# A minibinder against a bacterial FCP1 homology domain-containing protein

The starting design was a 73-residue minibinder that lay with its first helix against the target, a bacterial FCP1 homology domain-containing protein.

Target sequence: MKNNNQTEKMRISFDLDEVLFVSPKTHKIEKPPIFPFSVMYKERVRFGATELINKLQELGYEVWVYTSSYRTQSYIKKLFKLYHIRFDGIVNAQRHLAEVQRDNKTILPQKLPNRYRISLHIDDETIVCTLGQQYGYNTYQLNAQDDDWKEKIIERAAEIKKNLGN

Starting design: NNSDDESMTEEERERHKRRPKEQDLLILLPNDAREQAALAASGSSSNSPESRQIRSQMAWATQELEEVRAAEQ

Backbone model:
């Protein structure tokens, strides 16, 4: 008998700063929300983020946030709702500290995606991606001028999913 | 001019990123003892591709750590 409980969705996480949040001075951005939300939420979203995240969810992935910032889950949810993005999970610094680092004697990395069953983490920081080798989580390092990022992330996700036997 | 909305400025956000970055770099840097033991066990000269990559990574991490700590000053 085939057990459908083994069809759990693969999880992909995105950092916020320098990944989903970018400066309009250096990057194309999604259309900001109308006033006053454009002032209430000063962050600007990397162009293509809405399309990519919705496409990943359509393809059967869960899409998470994993950020070292202290932005609240509520703030993140409300901001991204304006861009028609709904995350399946959000790990901020407070959640990471409470659930991953806790009071462990050994200092753990700022991000430990595999503790949340995340199979691919997208980050701009070299140190986060480098530590993935040591701690056993897959990464895609997003460069500031990566025009192909949507296609490359979809391809990377599919490669990892194939290797997991999904 | 008193703001009741406690949103972080870009500078405050950058300062908050430095501490986790410093901690990550310190995790990576203490691996030099393991690296030296692995190189010795392999019998490799210090010129193997793996050895060069590790040395380059350690040099990078050391430089990044110095920059993070200087910015805290």
């Amino acid at each position: 008998m085939k057990n459908n409980n083994q069809t759990e969705k693969m999880r992909i996480s995105f950092d916020l700063d320098e990944v989903l949040f970018v400066s309009p001075k250096t990057h194309k951005i999604e259309k900001p929300p109308i006033f006053p939300f454009s002032v209430m939420y000063k962050e600007r979203v990397r162009f293509g983020a809405t399309e990519l995240i919705n496409k990943l969810q359509e393809l059967g992935y869960e899409v998470w946030v994993y950020t070292s910032s202290y932005r609240t889950q509520s703030y993140i949810k409300k901001l991204f709702k304006l861009y028609h993005i709904r995350f399946d999970g959000i790990v901020n610094a407070q959640r990471h500290l409470a659930e991953v680092q806790r009071d462990n004697k050994t200092i753990l990395p700022q991000k430990l995606p595999n503790r949340y069953r995340i199979s691919l983490h997208i980050d701009d920081e070299t140190i986060v991606c480098t530590l993935g080798q040591q701690y056993g989580y897959n990464t895609y390092q997003l460069n500031a001028q990566d025009d192909d990022w949507k296609e490359k992330i979809i391809e990377r996700a599919a490669e990892i999913k194939k290797n997991l036997g999904n | 001019n008193n703001s009741d909305d406690e949103s972080m400025t870009e500078e405050e956000r950058e300062r908050h990123k430095r501490r986790p970055k410093e901690q990550d770099l310190l995790i990576l840097l203490p691996n030099d003892a393991r690296e030296q033991a692995a190189l010795a066990a392999s019998g490799s000269s210090s010129n193997s591709p793996e050895s060069r990559q590790i040395r380059s990574q350690m040099a990078w991490a050391t430089q990044e750590l110095e920059e993070v700590r200087a910015a805290e000053q």

On that helix, D24 hydrogen-bonded to target Q110, I27 rested on target I107, L108, P109 and Y135, and L25 and L28 met the target helix bearing I127. Binder N31 hydrogen-bonded to target Q134, and binder K17 formed a salt bridge with target E18.

All structures and binding effects here were computed, so experiments might show something different. Each variant was made from the parent sequence, meaning the best design up to that point.

## R13W/I27H/R34K

The R13W/I27H/R34K variant was predicted to lose much of its affinity, and it could not be placed reliably on the target. Histidine put a polar ring where binder I27 had met a hydrophobic patch, a plausible cause, although the other mutations may have contributed.

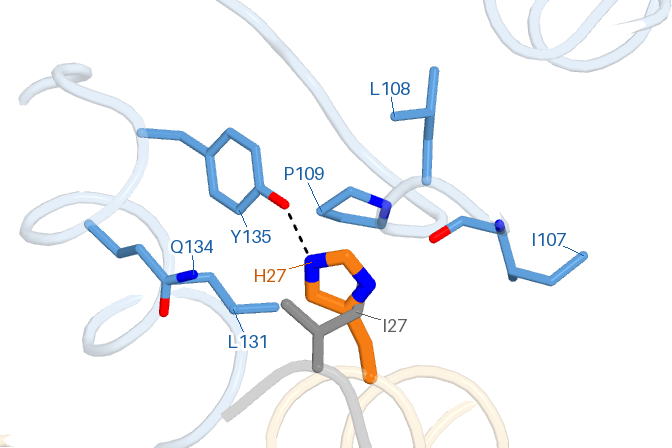
Binder I27H beside target I107, L108, P109 and Y135, with the old side chain gray, the new one orange and target residues blue. Dashes in these pictures mark polar contacts in a single prediction; the text goes by what most predictions agree on, which may be fewer bonds.

## L25N/L28F/R34K

Predicted affinity for L25N/L28F/R34K fell sharply, and no dependable pose emerged. Both binder leucines had touched target I127, so a polar amide and a bulky ring may have spoiled a close hydrophobic fit.

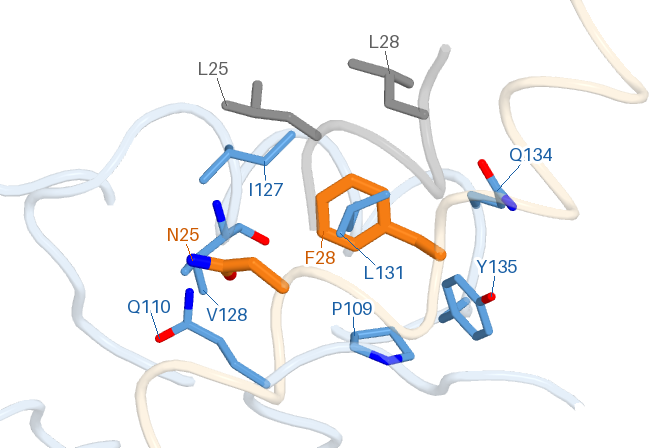
Binder L25N and L28F, laid onto the parent's pose, near target I127, L131 and Q134.

## D5P/E6D/E66A

With D5P/E6D/E66A, binding was expected to improve greatly. Two binder loop positions that had lacked steady contacts now reached the target, P5 against Y70 and D6 against Y75, while binder A66 stayed out of contact. Binder D32 gained a hydrogen bond to target Q134, and K17 lost its salt bridge to target E18. A stiffer loop may have settled more readily on the tyrosines, though no mutation was tested alone. This variant became the parent sequence.

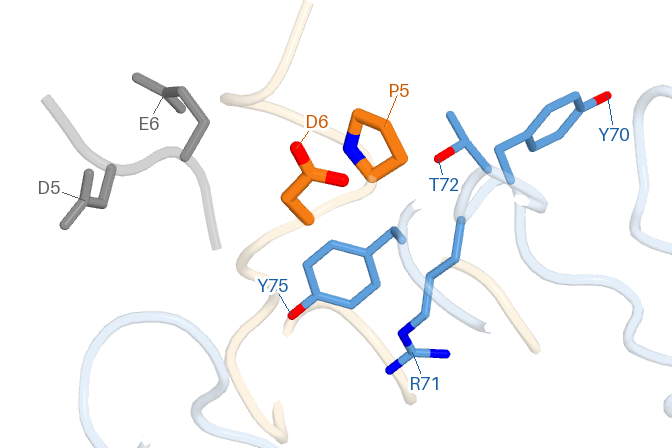
Binder D5P and E6D near target Y70, T72 and Y75, with the old binder laid onto the new pose.

## K17L/L25Q

For K17L/L25Q, modelled binding deteriorated severely relative to the parent sequence, leaving the pose uncertain. Binder K17 had hydrogen-bonded to the backbone of target D17 and paired with target D124, neither of which a leucine side chain can do. Glutamine also put a polar group where binder L25 had met target I127.

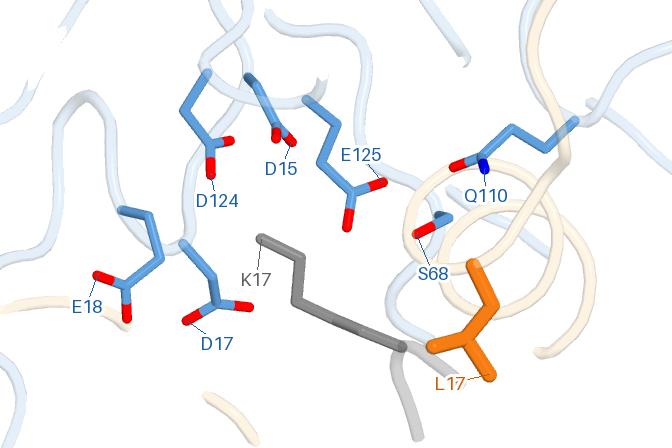
Binder K17L, laid onto the parent's pose, near target D17, E18, D124 and E125.

## D6S/R13L/D24E

The D6S/R13L/D24E variant was predicted to bind far more weakly and had no reliable placement. In the parent, binder D6 had touched target Y75 and R13 had formed a salt bridge with target D17. Glutamate kept the charge of binder D24, but its extra length may have upset the hydrogen bonds to target Q110.

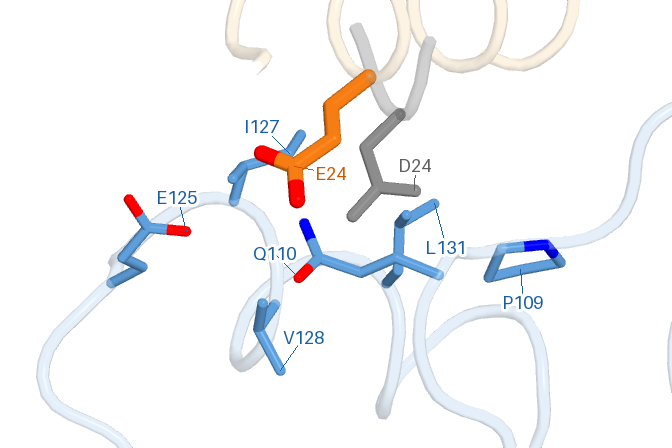
Binder D24E, laid onto the parent's pose, near target Q110, I127 and L131.

## E10G/L28V

Computed affinity for E10G/L28V dropped steeply, with no trustworthy pose. Binder E10 had made no steady contact, but glycine tends to weaken helices. Valine may also have been too short to span target I127, T130 and L131 as binder L28 had.

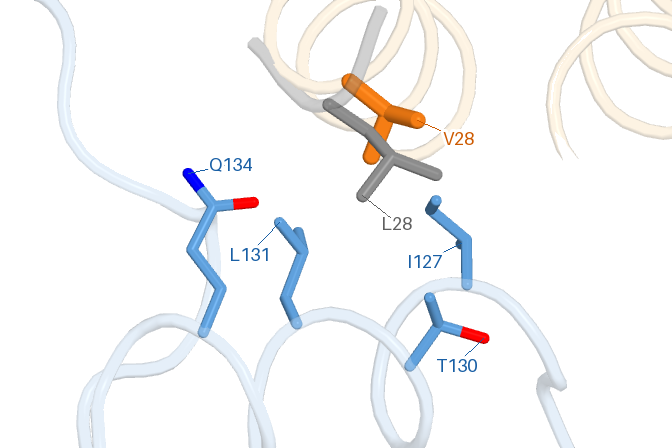
Binder L28V beside target I127, T130, L131 and Q134.

## P20A/I27V

With P20A/I27V, binding was expected to improve. Binder P20 had leaned on target S68 and Q110, whereas A20 touched Q110 and hydrogen-bonded to it through its own backbone. Binder V27 kept all of isoleucine's hydrophobic partners. Elsewhere, binder R13 came against target R71, and K17 regained its salt bridge to target E18.

Removing a proline may have relaxed the helix, although the two effects could not be separated. Both mutations were carried into the new parent sequence.

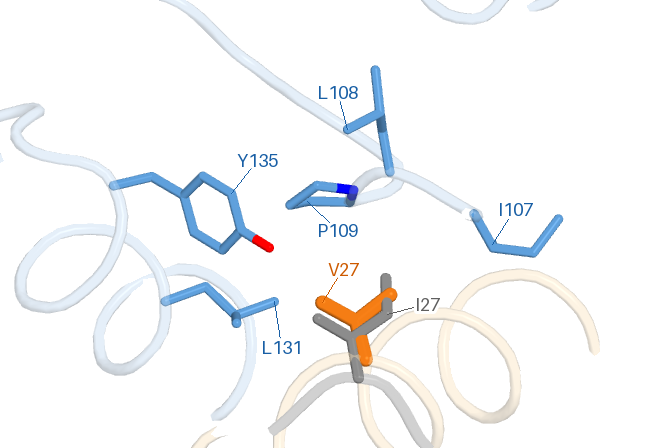
Binder I27V beside target I107, L108, P109 and Y135.

## D24N/L28Y/A33S

For D24N/L28Y/A33S, modelled binding deteriorated. Binder N24 held the backbone of target Q110 but lost the hydrogen bond to its side chain, a possible reason for the decline. Binder Y28 kept leucine's partners, and position 33 remained without steady contact.

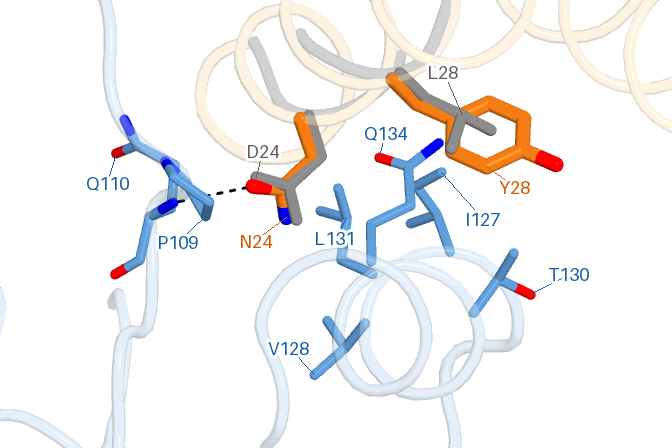
Binder D24N and L28Y beside target Q110, I127, T130 and L131.

## D24P/Q57L

The D24P/Q57L variant was predicted to suffer a large loss of affinity, and its position on the target was unresolved. Proline lacks the carboxylate that binder D24 offered target Q110, and it can kink a helix. The second mutation altered a binder residue that had touched target T130.

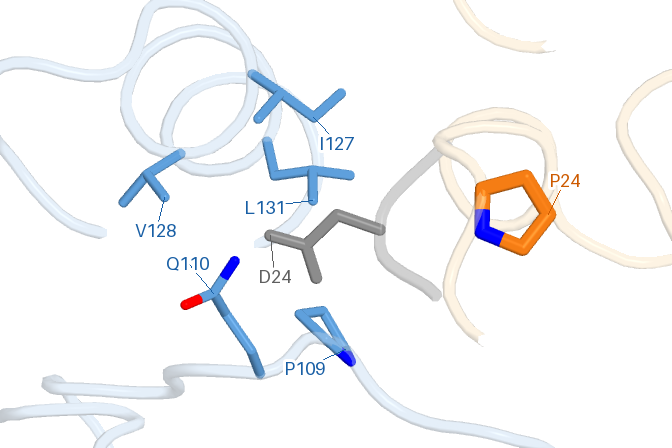
Binder D24P, laid onto the parent's pose, near target Q110, I127 and L131.

## D24N/L25F

Predicted affinity for D24N/L25F went far down. Binder N24 again lacked the hydrogen bond to the side chain of target Q110. Binder F25 still touched target I127, but L28 and N31 lost hold of target Q134, suggesting that the larger ring may have nudged the helix.

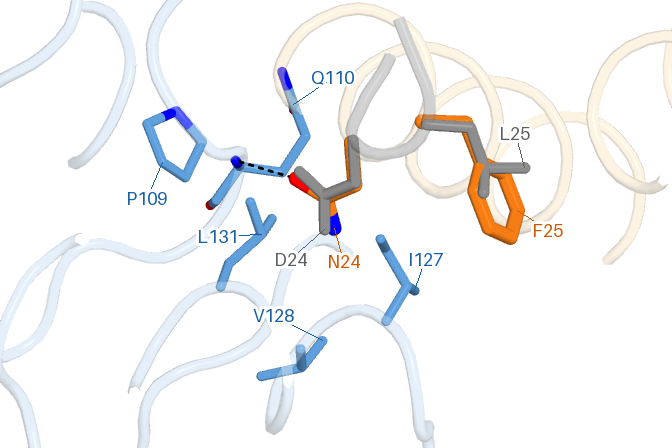
Binder D24N and L25F beside target Q110, I127 and L131.

## V27M/L28H

With V27M/L28H, binding was expected to be badly compromised, and no convincing complex formed. Methionine may have been too long for the patch around target P109, and histidine too polar for target I127 and L131.

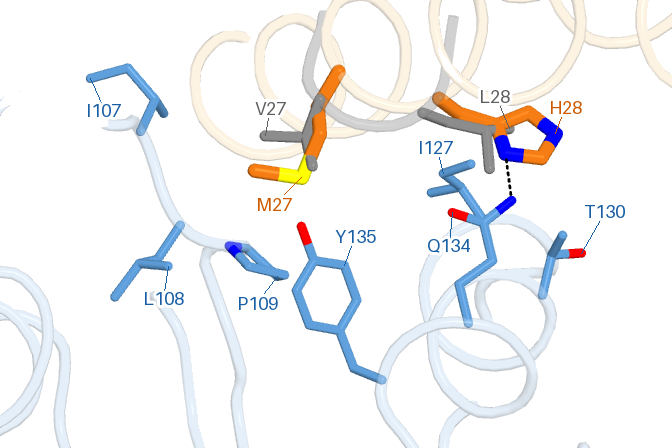
Binder V27M and L28H beside target I107, P109, I127 and Y135.

## L28N/N31L

For L28N/N31L, modelled binding fell far below that of the parent sequence. Binder N28 still reached target I127 and L131, but no longer T130 or Q134. Binder L31 touched target Q134 and Y135 without asparagine's hydrogen bonds to them. Exchanging polar and nonpolar side chains appeared to suit neither site.

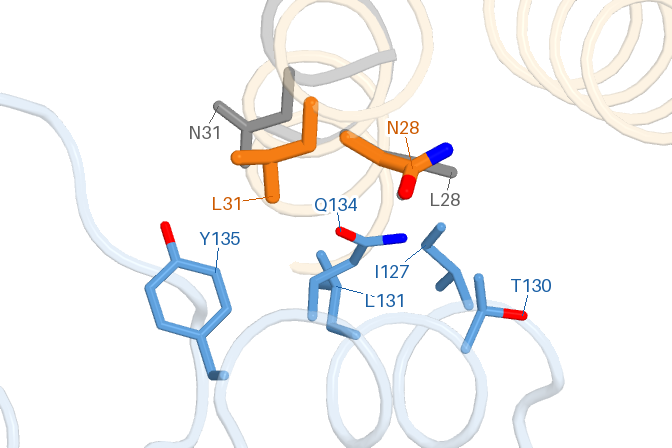
Binder L28N and N31L beside target I127, L131, Q134 and Y135.

## M8L/D24S

The M8L/D24S variant was predicted to lose a great deal of affinity. Binder L8 only grazed target Y70, where methionine had rested. Binder S24 kept the hydrogen bonds to target Q110 but lost target L131, while binder L28 and N31 parted from target Q134. Bonding to Q110 was apparently not enough.

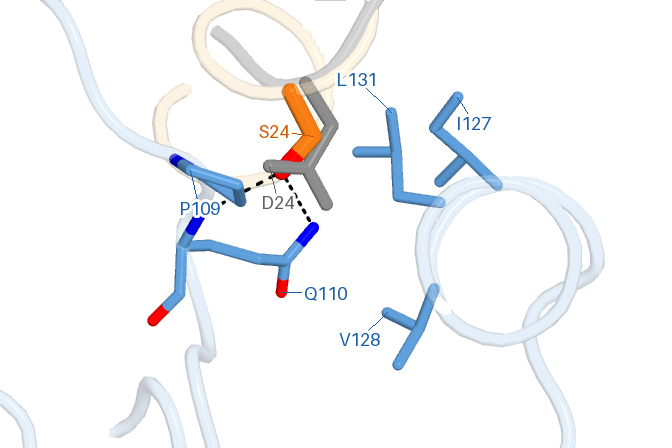
Binder D24S beside target Q110, I127 and L131.

## R13H/Q23H/N47D

Predicted affinity for R13H/Q23H/N47D stayed about the same. Binder H13 touched target R71 without arginine's like charge, H23 kept glutamine's contacts and added target Q110, and D47 made no steady contact. Binder K17 gained polar contacts with target D17, D124 and E125, while V27 lost target L108. These changes may have offset one another, and the parent sequence was retained.

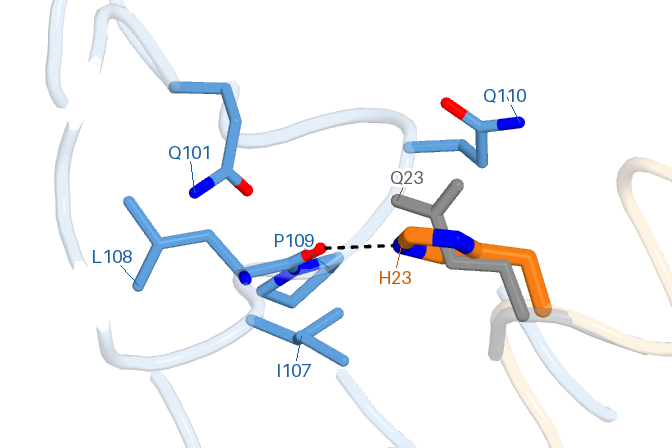
Binder Q23H beside target I107, L108 and Q110.

## L25M/N31S

With L25M/N31S, binding was expected to weaken greatly, and the pose was unreliable. Serine may have been too short to hydrogen-bond to target Q134 and Y135 as binder N31 had, and flexible methionine may have fitted target I127 less well than leucine.

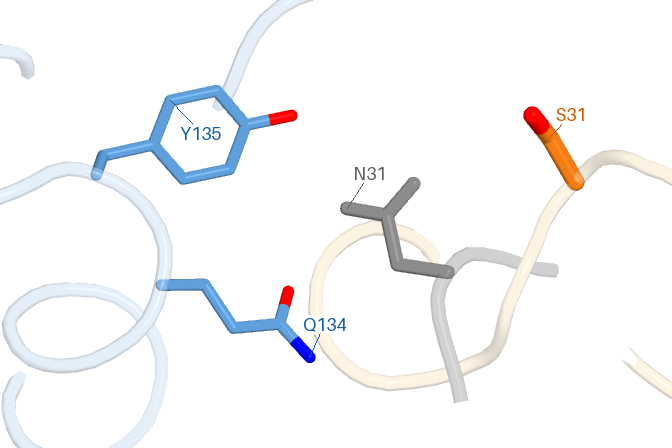
Binder N31S beside target Q134 and Y135.

## R13H/D24Q

For R13H/D24Q, modelled binding deteriorated sharply. Binder H13 hydrogen-bonded to target D17 and R71, but Q24 lost the bond to the side chain of target Q110. In the binder loop, P5 left target Y70 and D6 lost its hydrogen bonds to target T72. Since R13H had been tolerated in another combination, D24Q was the likelier cause.

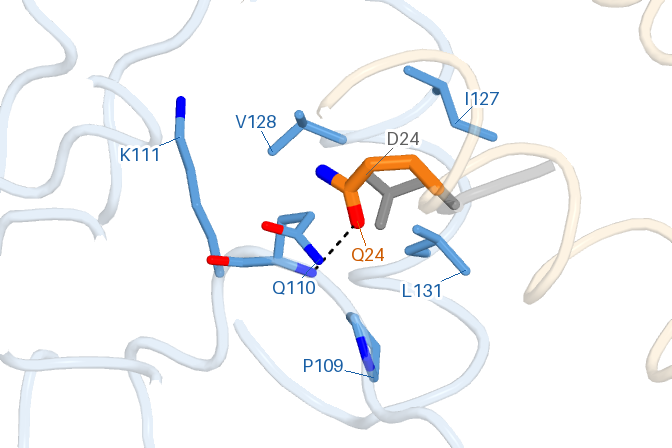
Binder D24Q beside target Q110, I127 and L131.

## K21R/D24N

The K21R/D24N variant was predicted to lose affinity. Binder R21 formed a salt bridge with target E125, which lysine had only brushed. This apparently did not make up for binder N24 once more missing the hydrogen bond to the side chain of target Q110.

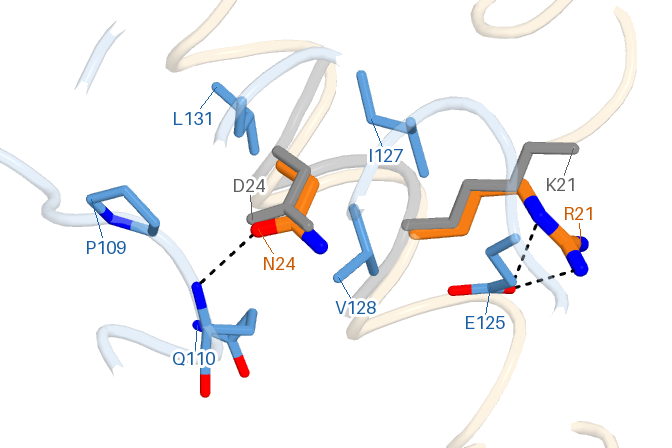
Binder K21R and D24N beside target Q110, E125 and I127.

## The final design: D5P/E6D/P20A/I27V/E66A

The best design combined D5P/E6D/E66A with P20A/I27V. It was predicted to bind far better than the starting design, with a confidently modelled interface.

Final sequence: NNSDPDSMTEEERERHKRRAKEQDLLVLLPNDAREQAALAASGSSSNSPESRQIRSQMAWATQELAEVRAAEQ

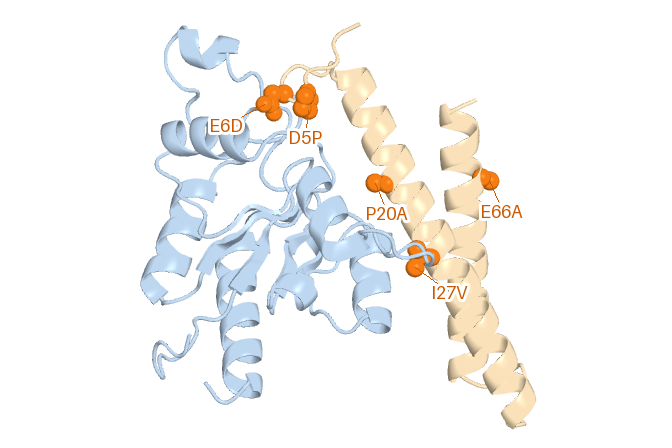
The final complex, with the target pale blue, the binder pale orange and the side chains changed by D5P/E6D/P20A/I27V/E66A as orange spheres.

## What the target wanted from a binder

The predictions favored a helix anchored by aspartate at binder position 24, which hydrogen-bonded to both the backbone and side chain of target Q110 while touching I127 and L131. Every variant replacing it fared worse, though each also carried other mutations.

Around that anchor, they favored aliphatic binder residues: alanine at 20 beside target Q110, valine at 27 against target I107 to P109 and Y135, and leucines at 25 and 28 on the helix bearing target I127. Polar residues held the flanks, with binder N31 bonding to target Q134 and Y135 and binder K17 facing the target's acidic loops. A binder loop with P5, D6 and M8 extended the interface to target Y70, T72 and Y75, and histidines at binder 13 and 23 were tolerated together.

As far as combined mutations could show, the predictions argued against changing the length or charge of binder D24, putting polar or aromatic residues at 25, 27 or 28, shortening L28 or N31, and removing the charge of K17.